# Fitting a minibinder to a YceG-like protein

A surface that mixes hydrophobic patches with flexible, charged side chains poses a double problem: a binder must cover the greasy parts while leaving the polar groups either a partner or access to water. Such a site lies on FIG004453, a YceG-like protein from a hydrothermal vent metagenome. All structures and binding outcomes here come from computation, and none has been measured.

The target sequence, possibly one domain of the protein: MFFADMHSQKAQTMSLKIYAGETADELTTRLAKDMHLDKAKLLQAYKKYTRFKEGDIFAQRYTLARKANENVVMEYLFHVSSNKLKNFSEQYFSEIPDTFKLKVLLTIASIIQRESNAKKEMPLISSVIYNRLDKGMKLQMDGTLNYGKYSRQIITSERIKTDTSYYNTYKHKGLPSLPLGTVDFEALKAARFPAKTDYLFFMLNPDGSHTFAKTYAEHLENIRKFRKYQKNKKCKKVK

The starting minibinder, 67 residues long: MAYLDEDDNLYTSNGEKFDDDNDPDVQKLKAIGRRYKAGNYSDSSDSDSPYLSPEERAIIDEFFGKV

Backbone model:
Amino acid sequence: MFFADMHSQKAQTMSLKIYAGETADELTTRLAKDMHLDKAKLLQAYKKYTRFKEGDIFAQRYTLARKANENVVMEYLFHVSSNKLKNFSEQYFSEIPDTFKLKVLLTIASIIQRESNAKKEMPLISSVIYNRLDKGMKLQMDGTLNYGKYSRQIITSERIKTDTSYYNTYKHKGLPSLPLGTVDFEALKAARFPAKTDYLFFMLNPDGSHTFAKTYAEHLENIRKFRKYQKNKKCKKVK
Amino acid sequence: MAYLDEDDNLYTSNGEKFDDDNDPDVQKLKAIGRRYKAGNYSDSSDSDSPYLSPEERAIIDEFFGKV
């Protein structure tokens, strides 16, 4: 009787948060540790269920069976995420986007997620993406170089010069070929509903927000003010 | 965004200076920056091979970027 009573007191489920901007490698590493599962098996299941290699698990909280194995965990994460994307599509499009359009939407959302530090500026960053695409400008966004193993790294001149992938938006016009990582609802919504601006440029401020500009002259002036501010304050670089 | 300053020095967004002006990739980035200094943002001639097919690009332009 004692073992049955002890077993009946054990929680059957656990809460797990998938964080925004996580890559497949990052989230499988973390799930393996947190759930005492095998990372290689998690990644194998991930590859079975993913449509886009990256970005098609939604960044949110999930309730999982505590004893779920690697395949069950991934099947559930992709099932919930697929339903959320379907519901979003039904609510915000006149027709359900096909797989290609959904990949494009998630790719744009993943760039917004990488570039943004606050929810309220996401529509502004989105507007720069759309404005540059409309003008045939390269995106030139550091966040696109944070793909795969390069996730969350500071972007160097060497990476900009030497990376030949379609993730290098300094070298290739248009979008990256695939999403960069997981997105939350605000990034997805900003990809669908960009702000209406003429902005083409942005720079990072010391507080983590961005200053936007319509012209290169304005952009250079913003950079000059930032560099003057940092020299006078002798502050260490934040990002 | 990497940028080209008033003195034609190329920097990363973090302020790292590109150090080899003879590098063809640096020269291409500087050429873009000089066009932007002149107020020319359109790139109507793009010889790069995009990842997306022409048909896929037309779909994206219609769905997300059409004017």

The binder's N-terminal segment, first helix and nearby loops meet the target around S157, K161, Y170 and Y216, while its second helix lies against target F100, V104 and Y130. Each variant makes substitutions in the running best, initially this starting binder, and they are carried forward only if predicted binding improves.

## The two binder helices and their loops

Y36F/P50L/K66M alters binder Y36, which rests against target M137, F201 and Y216, along with P50, which has no steady partner, and K66, which grazes target D134. Predicted binding is much weaker. F36 keeps the same neighbours, L50 brushes target K173 and G174, and M66 reaches target Y130, but binder D43 loses its backbone hydrogen bond to K173. The cost cannot be assigned to one substitution.

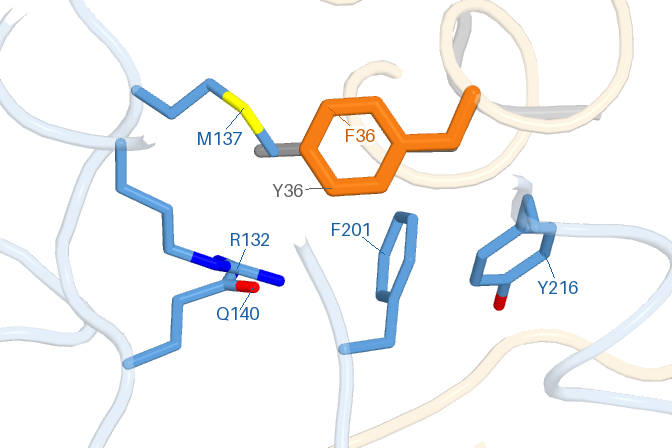
Y36F near target M137, F201 and Y216, with the old side chain gray, the new one orange and target residues blue. Here and below, any dashes link polar atoms that lie close in one sampled model; only those that persist from model to model count as bonds in the text.

In D25S/I59E/I60L, the original D25 forms a salt bridge with target K171 and touches K161, I59 lies against target F100 and K101, and I60 skims target V104. Predicted binding is essentially unchanged. S25 hydrogen-bonds to both of its lysine neighbours, L60 settles against V104, and E59 pairs with K101 but approaches the negative target D98. Gains and penalties may cancel.

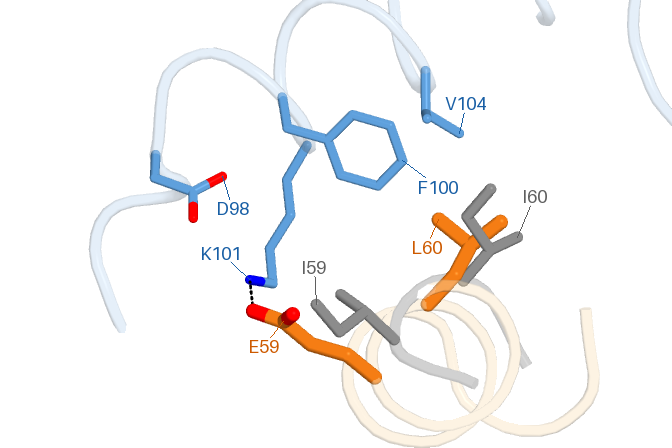
I59E and I60L beside target D98, F100, K101 and V104.

F18W/I60V/F64H changes the lightly engaged I60 and two phenylalanines: F18, lying on target S157, I160 and K161, and F64, lying on target V104, L105 and Y130. Predicted binding is improved, and this becomes the running best. W18 keeps the same partners, V60 fits against target Y130 and L133, and H64 stays on Y130 while hydrogen-bonding to target N131. The second helix plausibly fits better, though this variant alone cannot divide the credit.

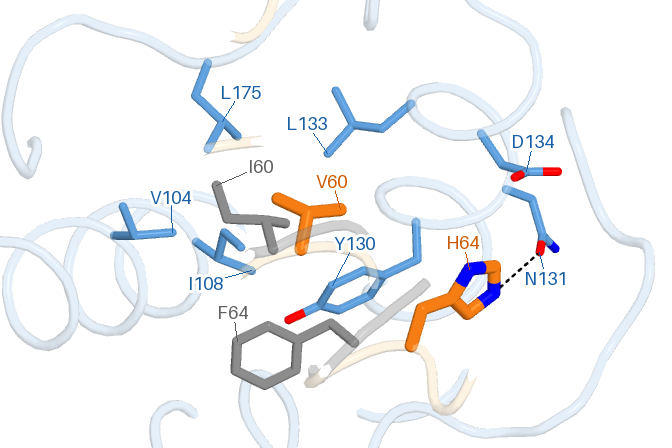
F64H and I60V near target Y130, N131 and L133, with the old binder laid onto the new pose.

G15A/S42K/D46N falls in the binder's loops. G15 has no steady contact, S42 grazes target K135, and D46 pairs with target K138 while touching K173. The variant is expected to be a far weaker binder. Neutral N46 lacks the salt bridge, A15 and K42 make only glancing contacts, and binder E16 loses a hydrogen bond to target S157. Making a loop more positive beside target lysines probably contributes.

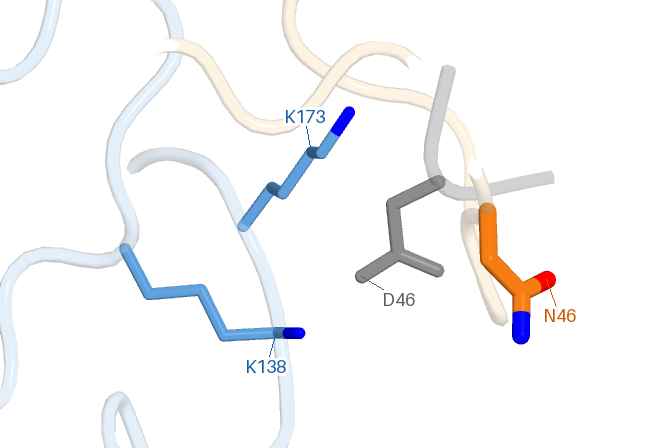
D46N beside target K138 and K173.

G65A adds a methyl group just past the second helix, where glycine only brushes target K196. Predicted binding is sharply reduced, and no reliable bound arrangement emerges. So faint a contact does not explain this; perhaps the chain needs a backbone conformation that glycine adopts more easily.

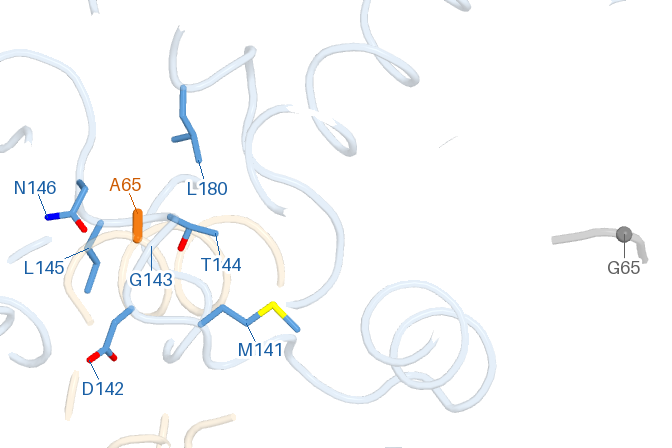
G65A laid onto the earlier design's pose, with target M141 through N146 and L180.

## The S157 patch, the Y130 patch and their surroundings

W18Q puts an amide in place of the binder ring that covers target S157, I160 and K161. This is expected to reduce affinity greatly. Q18 hydrogen-bonds to S157 but leaves the other two, suggesting that a polar bond cannot replace coverage of the isoleucine and the lysine's hydrocarbon stem.

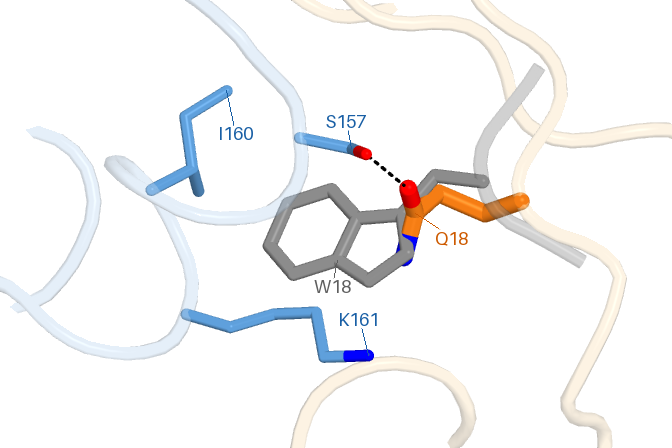
W18Q against target S157, I160 and K161.

H64F restores the starting residue where histidine touches target Y130 and bonds to N131. Predicted binding is far weaker, and the binder cannot be placed with confidence. This single substitution shows that histidine matters in the present background, probably because it offers both a flat ring and hydrogen-bonding nitrogens.

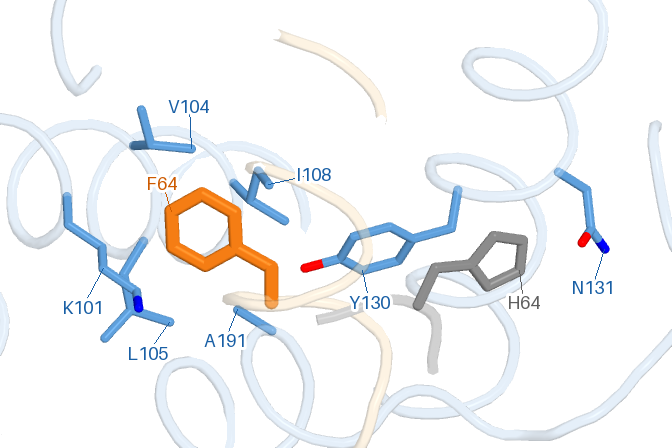
H64F laid onto the earlier design's pose, near target V104, L105, Y130 and N131.

Y11D/E16Q/Y41L replaces three hydrogen-bonding residues. Y11 bonds to target R227, E16 to target S157, and Y41 to the backbone of target Y216, its ring lying among M137, L200, F201 and T215. A large reduction in predicted binding follows. With no dependable complex, new contacts are unknown, but shortening two tyrosines likely removes substantial packing.

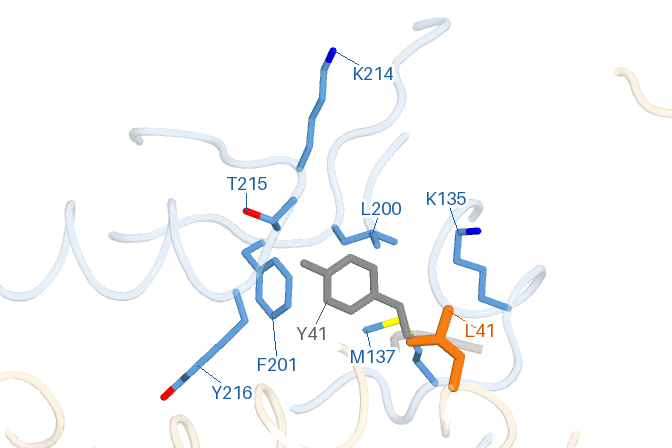
Y41L among target M137, L200, F201, T215 and Y216.

W18F returns to phenylalanine where tryptophan covers target S157, I160 and K161. Predicted binding is stronger, so the running best now carries F18 with V60 and H64. The smaller ring keeps all those partners, while binder Y3 regains its hydrogen bond to target R227 and binder V26 again meets K161. Phenylalanine may let the surrounding interface seat better, and the earlier gain evidently comes from I60V/F64H.

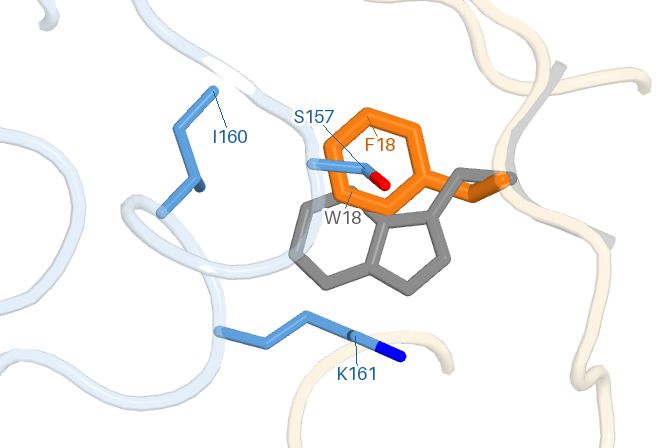
W18F against target S157, I160 and K161.

## Around target Q140, Y170 and Y216

Before A2V/I32Q/V60I, binder A2 makes a backbone hydrogen bond to target Y170, I32 in the first helix grazes target K138 and Q140, and V60 sits on target Y130 and L133. The combination is expected to bind much more weakly. V2 still touches Y170 but loses the bond, Q32 has no steady partner, and I60 keeps valine's contacts. The first two substitutions look the likelier causes.

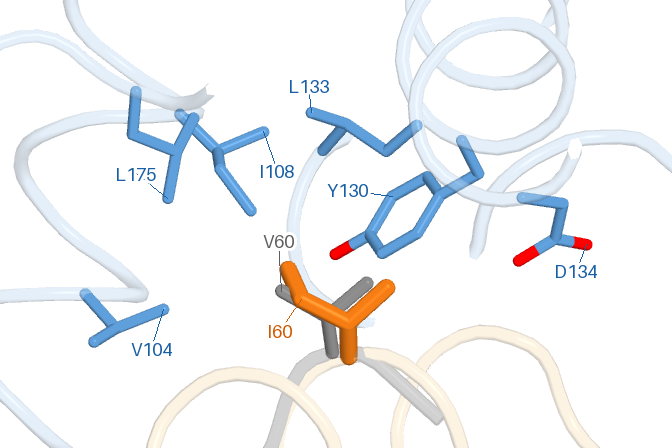
V60I near target V104, I108, Y130 and L133.

A2W/L4F/K66R enlarges A2 and L4, which make backbone hydrogen bonds to target Y170 and Y216 respectively, and replaces K66, now salt-bridged to target D134. Predicted binding is greatly reduced. W2 finds a hydrogen bond to target Q140, but both backbone bonds disappear and R66 has no steady contact. Bulkier side chains may hold the binder's main chain away from its partners.

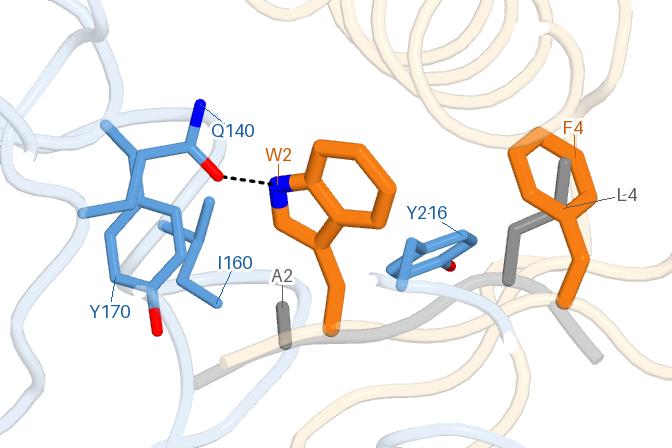
A2W and L4F near target Q140, I160, Y170 and Y216.

I32Q on its own changes the isoleucine that skims target K138 and Q140. The result is far weaker predicted binding. Q32 still brushes Q140, but the binder shifts, losing the hydrogen bonds from its Y3 and L4 to target R227 and Y216. Isoleucine may support the binder's own shape, and its loss could suffice to explain A2V/I32Q/V60I.

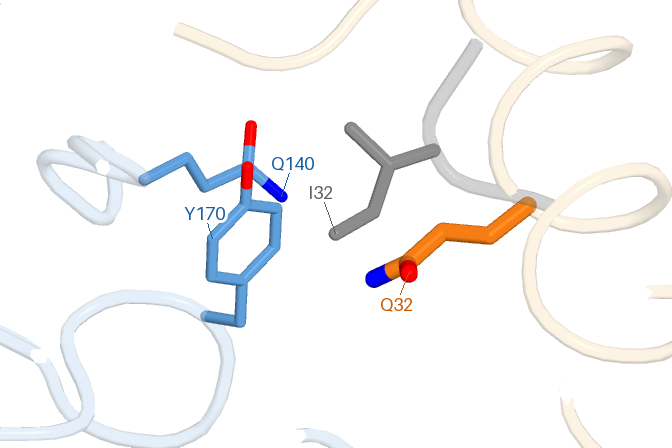
I32Q near target Q140 and Y170, with the old binder laid onto the new pose.

Y36E/I59V/H64L spans both helices: Y36 lies on target M137, F201 and Y216, I59 on target F100, K101 and V104, and H64 on target Y130, bonded to N131. Expected affinity is reduced by a wide margin. V59 keeps its partners, but E36 retains only Y216 and L64 cannot make the N131 bond. Both that loss and a charge beside a hydrophobic patch are plausible costs.

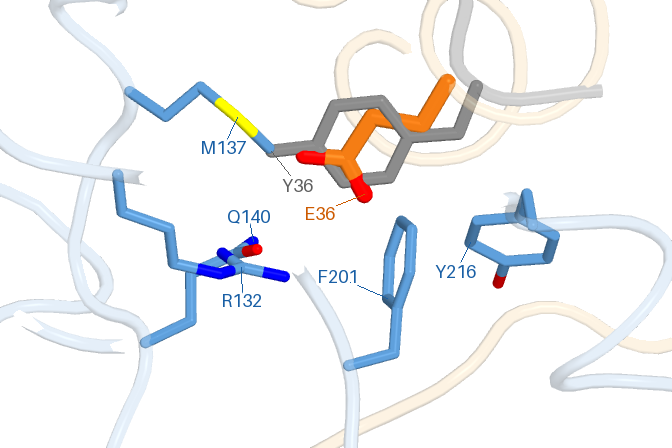
Y36E among target R132, M137, F201 and Y216.

## The binder's loops and the end of its second helix

In G15N/F18D/E62Q, the outgoing G15 grazes target R227, F18 covers target S157, I160 and K161, and E62 pairs with target K101. Predicted binding is much weaker, with no trustworthy placement of the binder. Losing the ring is a likely cause, given W18Q, although the glycine and the salt bridge may also matter.

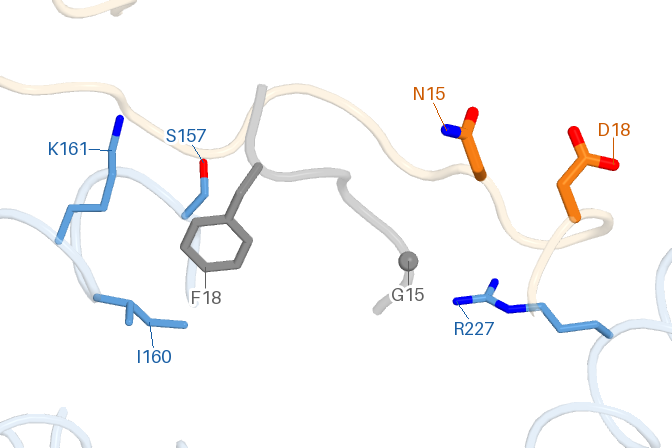
F18D and G15N laid onto the earlier design's pose, near target S157, I160, K161 and R227.

E6G/T12I/S49D changes T12, which leans on target S157, and two loop residues without steady target contacts. This variant is expected to be a far weaker binder, and its position on the target is uncertain. Isoleucine may suit the small polar serine poorly, but the contacts do not settle the cause.

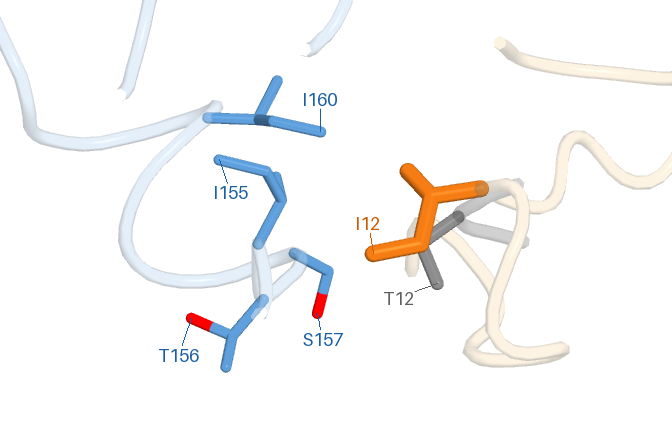
T12I beside target I155, T156, S157 and I160.

A2I/Y41F/L52F involves A2, bonded to target Y170, Y41, bonded to the backbone of target Y216, and L52, which rests on target L175. Predicted binding is strongly reduced. The binder moves, F52 meets target P176, and neither I2 nor F41 holds a steady contact. Added bulk at position 2 or the missing hydroxyl at 41 could each dislodge an anchor.

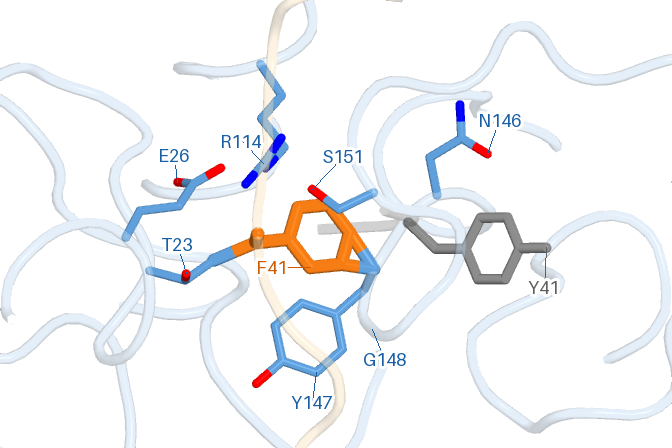
Y41F with target R114, N146, Y147 and S151, the old binder laid onto the new pose.

H64L alone replaces the histidine that touches target Y130 and bonds to N131. It is expected to reduce affinity substantially. L64 keeps Y130 but lacks the hydrogen bond, and binder Y51 and V60 both lose contacts with target L133. Together with H64F, this suggests that hydrophobic contact is not enough here.

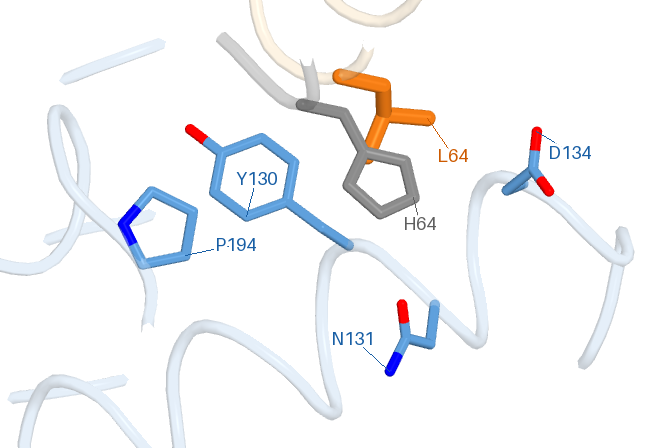
H64L near target Y130, N131, D134 and P194.

E6T/F18Y/D43Q alters E6, which has no steady partner, F18 on the target's S157 patch, and D43, which touches target K173 and makes a backbone hydrogen bond to it. Predicted binding is far weaker, and no well-defined complex results. The added hydroxyl might fit poorly near target I160, but its effect cannot be separated from the other substitutions.

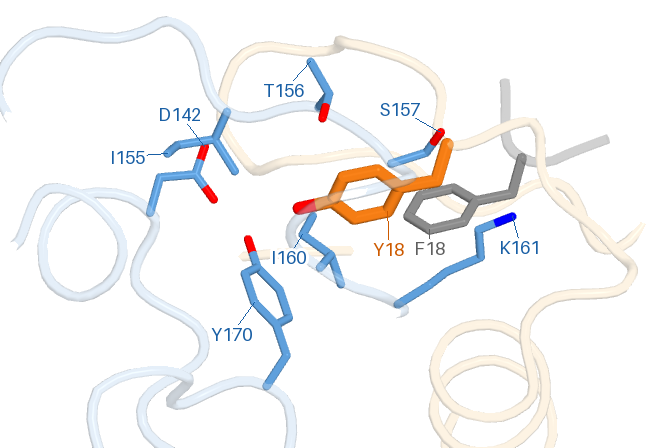
F18Y laid onto the earlier design's pose, near target D142, S157, I160, K161 and Y170.

## The whole interface

The best design overall is the one produced by W18F. It differs from the start only by I60V/F64H, and its predicted binding is stronger, with a confidently modelled interface.

Its sequence: MAYLDEDDNLYTSNGEKFDDDNDPDVQKLKAIGRRYKAGNYSDSSDSDSPYLSPEERAIVDEFHGKV

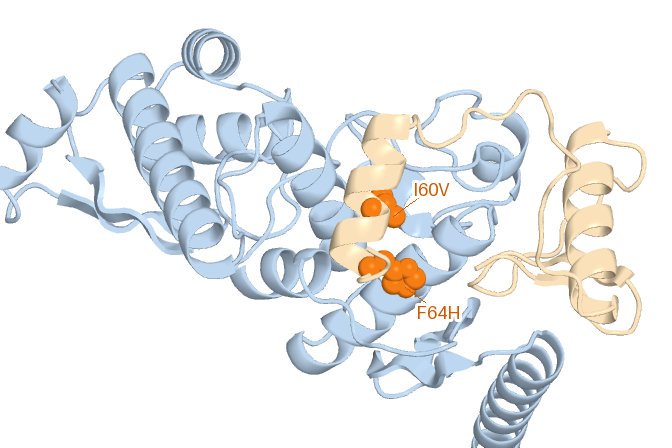
The final complex, with the target pale blue, the binder pale orange and the side chains changed by I60V/F64H as orange spheres.

The predictions favor histidine at binder position 64, where a polar ring can lie on target Y130 and bond to N131, and phenylalanine at 18, covering target I160 and K161. They also favor keeping binder I32 and G65, despite their slight contacts. Single substitutions support all four preferences.

Evidence elsewhere comes from combined substitutions and is less certain. The favored binder has valine at 60 against target Y130 and L133, tyrosines at 36 and 41 on the target's M137, F201 and Y216 patch, and A2 and L4 making close backbone hydrogen bonds. Its charges complement the target's, with E62 beside target K101 and K66 beside target D134.

The predictions argue against bulk at binder position 2, small polar or charged replacements for the aromatic anchors, and purely hydrophobic residues at 64. They also warn against assuming that a residue is free to change because it hardly touches the target.